The site on this bacterial acyltransferase poses a mixed chemical problem. Its strands and loops offer backbone groups for hydrogen bonding, while hydrophobic side chains lie beside positively charged ones, so a binder has to cover nonpolar surface without stranding polar groups.

Target sequence: MSTKIRIGKNFKCGTYCSISKKNDISIGDDFFMGRNCHLASNLVVGNNVMLGSYVSFVGGDHRIDNITTTMNKSGRDELKTTVIEDDVWIGHGSIIMHGVKIEKGGVVAAGSIVTKDIPSNAIYGGNPAKLIRYRKNETNNSIL

The starting design, a 63-residue minibinder: MKYIEIDFDKIKSEPEKVFTKNGKRYAYYIAEENLRVIYNLDSDEIVYISRSEEDIERFISEN

Predicted starting complex, target first:
Amino acid sequence: MSTKIRIGKNFKCGTYCSISKKNDISIGDDFFMGRNCHLASNLVVGNNVMLGSYVSFVGGDHRIDNITTTMNKSGRDELKTTVIEDDVWIGHGSIIMHGVKIEKGGVVAAGSIVTKDIPSNAIYGGNPAKLIRYRKNETNNSIL
Amino acid sequence: MKYIEIDFDKIKSEPEKVFTKNGKRYAYYIAEENLRVIYNLDSDEIVYISRSEEDIERFISEN
Repeated sequence: MSTKIRIGKNFKCGTYCSISKKNDISIGDDFFMGRNCHLASNLVVGNNVMLGSYVSFVGGDHRIDNITTTMNKSGRDELKTTVIEDDVWIGHGSIIMHGVKIEKGGVVAAGSIVTKDIPSNAIYGGNPAKLIRYRKNETNNSIL
Repeated sequence: MKYIEIDFDKIKSEPEKVFTKNGKRYAYYIAEENLRVIYNLDSDEIVYISRSEEDIERFISEN
């Protein structure tokens, strides 16, 4: 079975990234990622998304709740699609668990471990990532 | 929305060239619209994409 990825206009990335053939990946327009990013989950990515370097989208985990066999022989949980909506910024060195949805305008602070969905225009950070604040929607028309 | 599709099977079967860098095997493949792809043949992963031939040549030549 042929595996394909789909990429919109103006895709840019740094060197030594890792985009696995094992995943179903679709990326919209005006996407950027830095060096050494790892795309190892099923991804639907919108437009105008930016990743810093060393950002990882991790795949499904081995099952752990059967102590009658070793974890490496227990199989893996279902791999859930990760959704990154438009205008999301994910900071350097962050890890995104599979199945997470980051809604439009979400921001992930550098070095974060994201285990839960991030609502629109929210800024999350930490390990595990938690709400820091919401982006302001007033006098500043530049979001950089 | 119009996409460029990059077919992993075509990268492996129809590369512009295959080269070795730091003990790993890579394929260089040119997709539509001058999208130039570097693929690691040992790990089965795309490792770099650029529209710039110069950037690709730099990747191939650097250690």

All structures and binding effects here are inferred by computation, and none is measured.

At the start, binder strand 1 pairs with target I5 and I7, and strand 5 runs along the target loop from Y16 to K21. Each candidate makes replacements in the parent sequence, the best binder so far, which changes only when a candidate improves on it.

## Candidate 1

M1->S with K2->E is predicted to weaken binding. These loop residues originally just graze target D29 and G8. Afterward both hydrogen-bond through the backbone to target K21, and E2 forms a salt bridge with target K22. The new bonds belong to a different binding arrangement, so they do not simply add to the old interface.

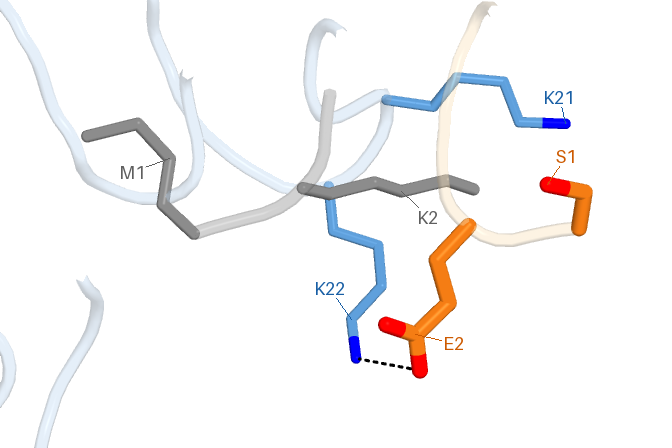
K2->E and M1->S near target K21 and K22, with the old binder laid onto the new pose, old side chains gray, new ones orange and target residues blue. The close-ups each come from a single predicted structure, whose polar contacts are dashed; the description keeps to bonds found in a majority of the models.

## Candidate 2

D7->Y and F8->L are expected to hurt greatly. In the parent sequence, D7 on strand 1 rests against target K4, while F8 in helix 1 contacts target T3, K4, I5 and K21. The candidate cannot be placed reliably. Leucine may cover this patch less well than a broad ring, though Y7 could also be responsible.

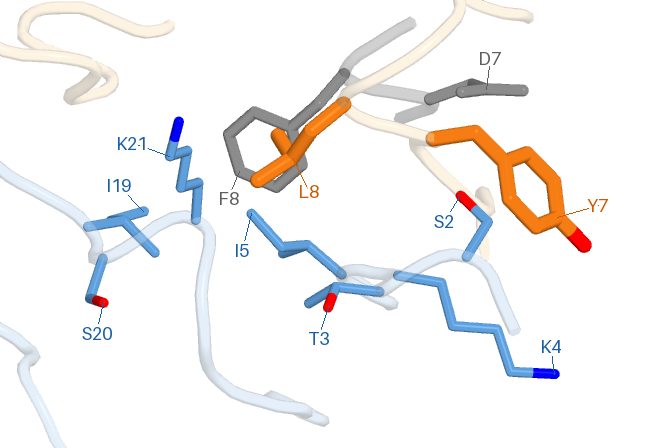
F8->L and D7->Y beside target T3, K4, I5 and K21.

## Candidate 3

Together, F8->Y, Y26->I and I49->W sharply weaken predicted binding. The replacements add a hydroxyl to the F8 ring, shrink a strand 3 residue that brushes target Y16, and enlarge a strand 5 residue lying against target F11. Crowding is plausible, but there is no dependable complex to inspect.

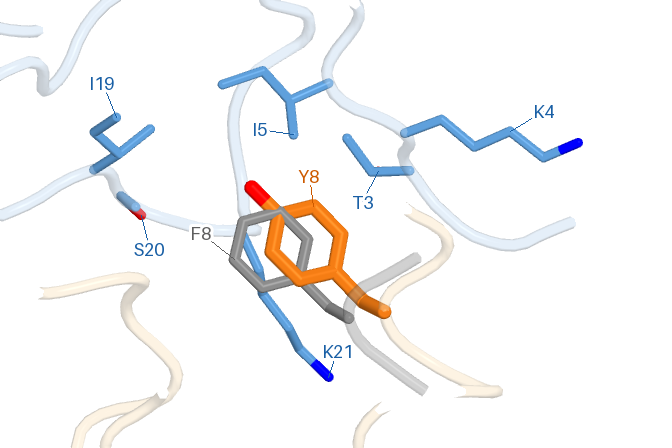
F8->Y with target T3, I5, I19 and K21.

## Candidate 4

A large loss of binding is predicted for E5->A, D9->N and I46->M. Alanine cannot keep the strand 1 salt bridge to target K4, and flexible methionine replaces a branched strand 5 side chain seated on target I19. D9, in helix 1, only skims target T3. The new placement is uncertain, leaving the cause unresolved.

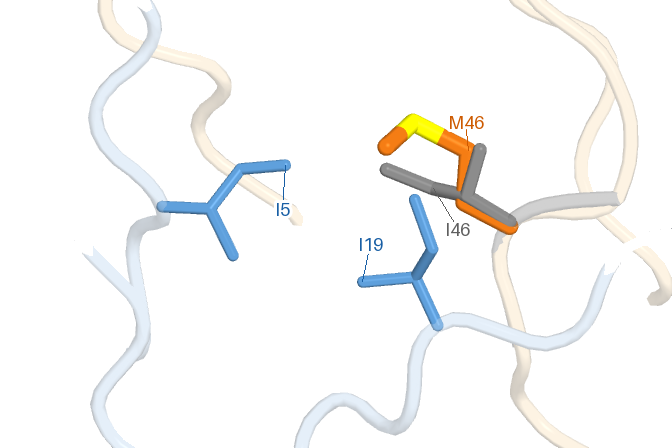
I46->M near target I5 and I19, with the candidate laid onto the earlier design's pose.

## Candidate 5

N34->G with S50->T leaves predicted binding essentially unchanged. These positions, in strands 4 and 5, make no lasting target contact before or after. Binder E5 gains packing against target K4, and binder L35 against target I7, without evident benefit. The parent sequence stays.

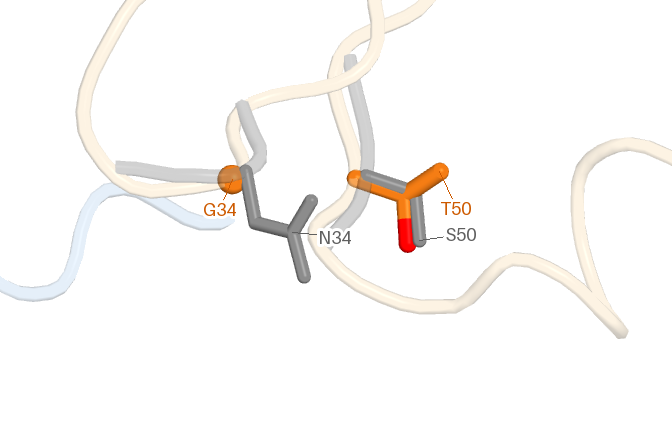
N34->G and S50->T, with no target residue close enough to draw.

## Candidate 6

M1->H, F8->L and F59->Q are predicted to weaken binding severely. M1 is marginal in the parent sequence, but F8 is well packed and F59, in helix 2, lies against target T15 and Y16. Losing both rings may explain why no reliable complex emerges. Leucine at position 8 again comes with other replacements, so its own effect is unknown.

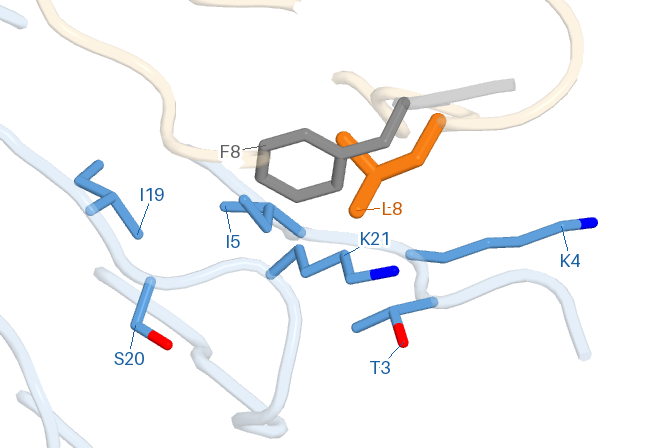
F8->L among target T3, K4, I5 and K21.

## Candidate 7

Y26->K with I49->F is expected to hurt substantially. Position 26 loses its faint contact with target Y16, and position 49 moves from target F11 to C13 and I19. Binder I6 and I46 lose their packing on target I5 and I19, and binder D44 loses its salt bridge to target K21. The new ring may compete with I46 for space.

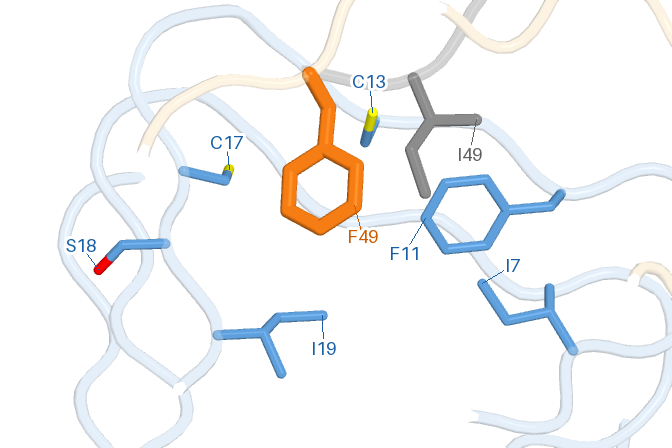
I49->F with target F11, C13 and I19.

## Candidate 8

S13->K with E45->S is predicted to strengthen binding. Position 13, in helix 1, has no persistent target contact either way. On strand 5, serine keeps the hydrogen bond and packing with target S18 but gives up target I19, while binder L35 gains contact with target I7. A short hydroxyl side chain may fit beside S18 more easily than glutamate, although neither replacement is tested alone. Both enter the parent sequence.

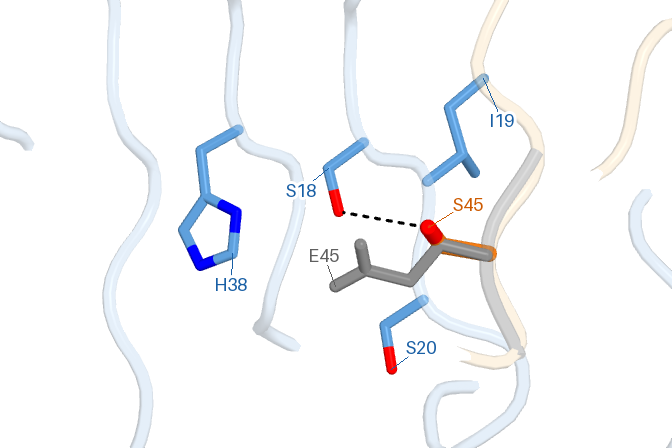
E45->S beside target S18, I19, S20 and H38.

## Candidate 9

Predicted binding falls steeply with Y3->F, E5->R and L35->I. In the parent sequence, loop residue Y3 hydrogen-bonds to target S26, E5 pairs with target K4, and L35 on strand 4 meets target I7. No trustworthy arrangement is found afterward. Removing the hydroxyl, reshaping position 35 and putting a positive charge near target K4 and R6 could each contribute.

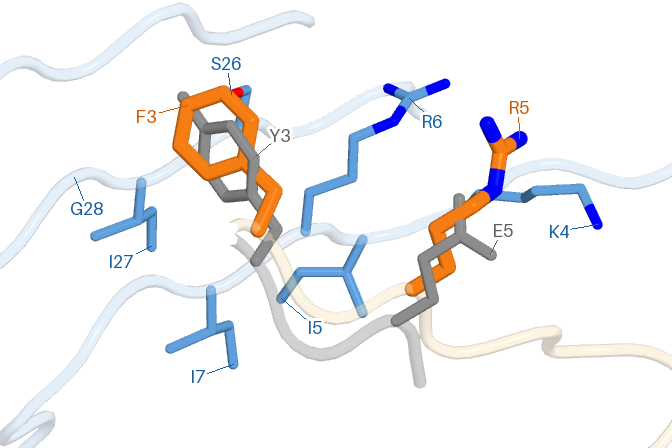
Y3->F and E5->R near target K4, R6, I7 and S26.

## Candidate 10

D7->S, Y39->K and I46->R are expected to hurt badly. Position 46 leaves hydrophobic target I5 and I19 for S18 and H38, K39 on strand 4 brings like charge near target K21, and S7 makes only glancing contacts. The binder shifts, gaining backbone bonds but losing the hydrogen bond from its S45 to target S18. Both new charges appear poorly placed.

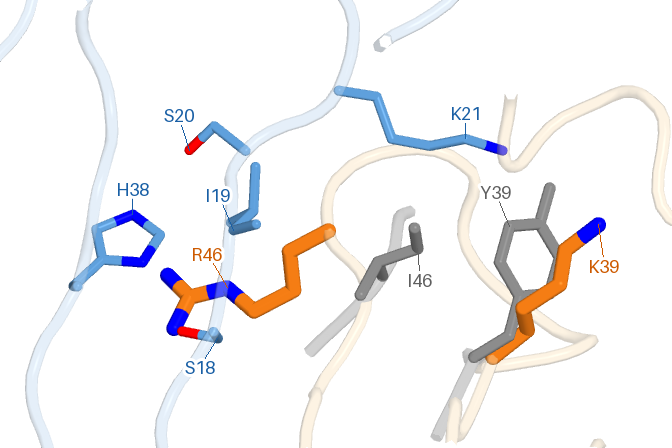
I46->R and Y39->K near target S18, I19, K21 and H38, with the old binder laid onto the new pose.

## Candidate 11

E5->D, K12->R and V47->I are predicted to weaken binding greatly. D5 keeps the salt bridge to target K4 but no longer rests on target R6, and position 12 in helix 1 stays positive beside target K21. I47 on strand 5 adds packing against target Y16 and C17, while binder I46 loses target I5. These modest changes do not readily explain so large an effect.

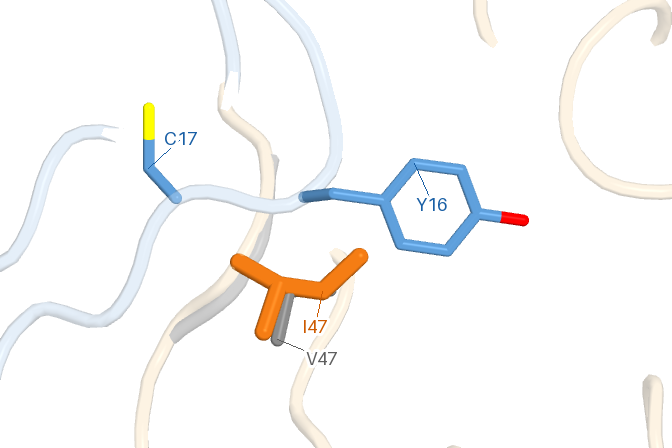
V47->I beside target Y16 and C17.

## Candidate 12

With K2->H, D7->S and S45->L, much weaker binding is expected. H2 stays peripheral, S7 loses target K4, and L45 trades the hydrogen bond to target S18 for packing on S20. Binder V47, Y48 and F59 also lose contacts with target Y16, C13 and T15, respectively, suggesting that leucine may disturb the seating of strand 5.

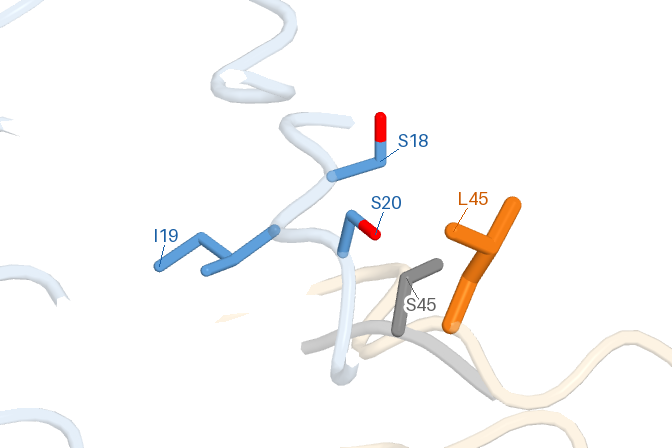
S45->L with target S18, I19 and S20.

## Candidate 13

S43->T with D44->E is expected neither to help nor to hurt. Loop position 43 still makes no steady target contact. E44 on strand 5 keeps the backbone bond and packing with target K21 and adds a salt bridge that the current parent sequence lacks. The cost of taking charges out of water may offset that attraction. Neither replacement is kept.

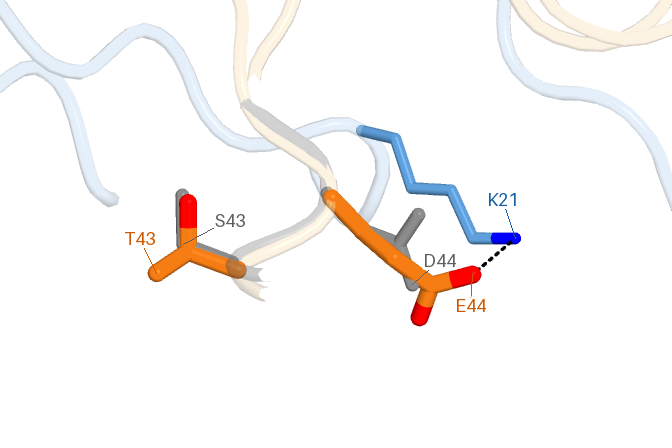
D44->E and S43->T near target K21.

## Candidate 14

D9->N, I46->Y and F59->Y weaken predicted binding by a wide margin. Y46 retains target I5 and I19 and reaches K21, but N9 and Y59 now only brush their partners. Binder S45 loses packing on target S18, and binder V47 its backbone bond to target Y16. The bulky ring at position 46 may lift the neighboring strand residues.

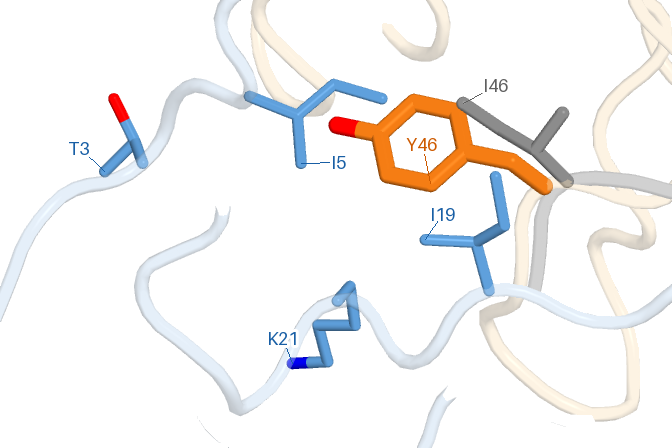
I46->Y among target T3, I5, I19 and K21.

## Candidate 15

K12->E with S43->T makes no appreciable difference to predicted binding. E12 turns a like-charge approach to target K21 into a salt bridge, while T43 remains uninvolved. The contacts do not explain why this brings no gain. The parent sequence is unchanged.

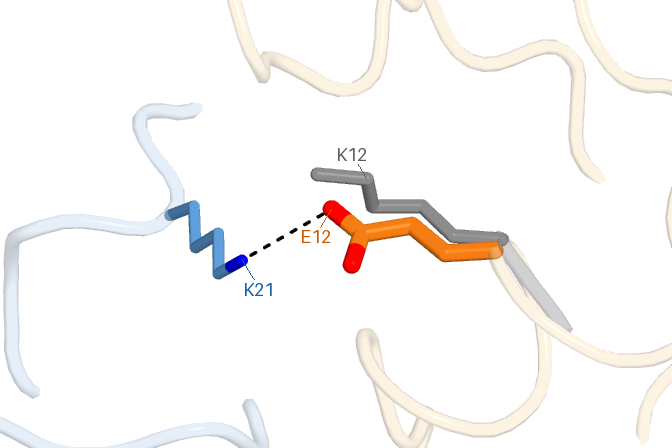
K12->E beside target K21.

## Candidate 16

K12->E, E14->N and D44->E are expected to help. E12 and E44 both form salt bridges with target K21, and loop position 14 has no stable target contact before or after. Each glutamate made little difference when paired with S43->T, so the gain may reflect their combination, E14->N, or the absence of T43. All three replacements are carried forward.

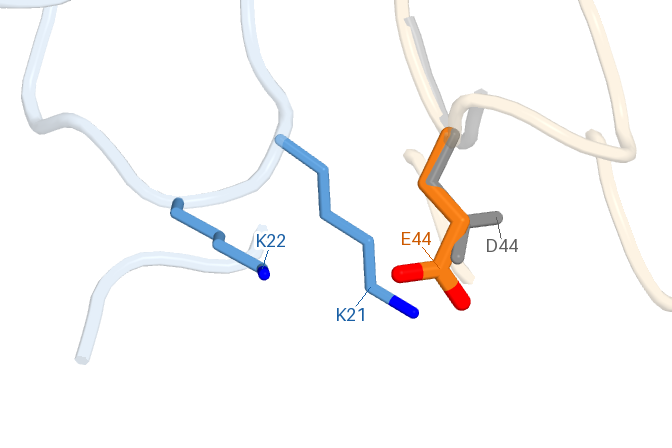
D44->E near target K21 and K22.

## The resulting design

Candidate 16 is the best overall, with predicted binding far stronger than at the start. It carries K12->E, S13->K, E14->N, D44->E and E45->S.

Final sequence: MKYIEIDFDKIEKNPEKVFTKNGKRYAYYIAEENLRVIYNLDSESIVYISRSEEDIERFISEN

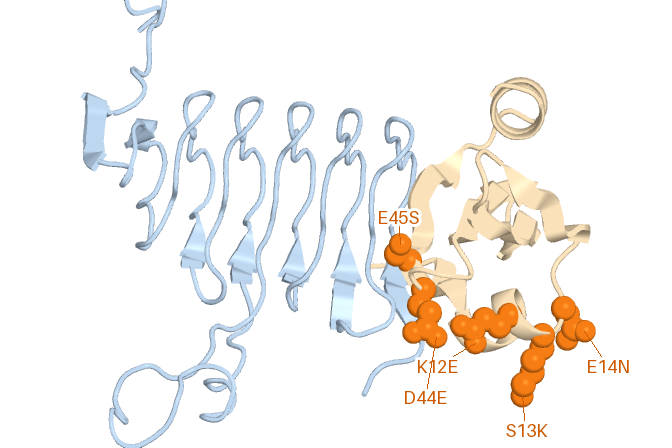
The whole final complex, with the target pale blue, the binder pale orange and side chains that differ from the start as orange spheres.

## What this target wants

The predictions favor a binder that pairs its backbone with the target along strands 1 and 5 and fits hydrophobic side chains closely around those bonds. Binder I6, L35, I46 and I49 supply aliphatic cover for target I5, I7, I19 and F11. Aromatic rings remain at binder positions 3, 8, 48 and 59, with a compact valine at 47.

Among polar contacts, the predictions favor a small hydrogen-bonding residue at 45 facing target S18, glutamate at 5 facing target K4, and glutamates at both 12 and 44 around target K21.

Because replacements come in groups, the warnings are tentative. The predictions disfavor candidates with extra bulk at 46, 47 or 49, leucine at 45, loss of phenylalanine at 8 or 59, or new positive charge near target K4, R6 and K21.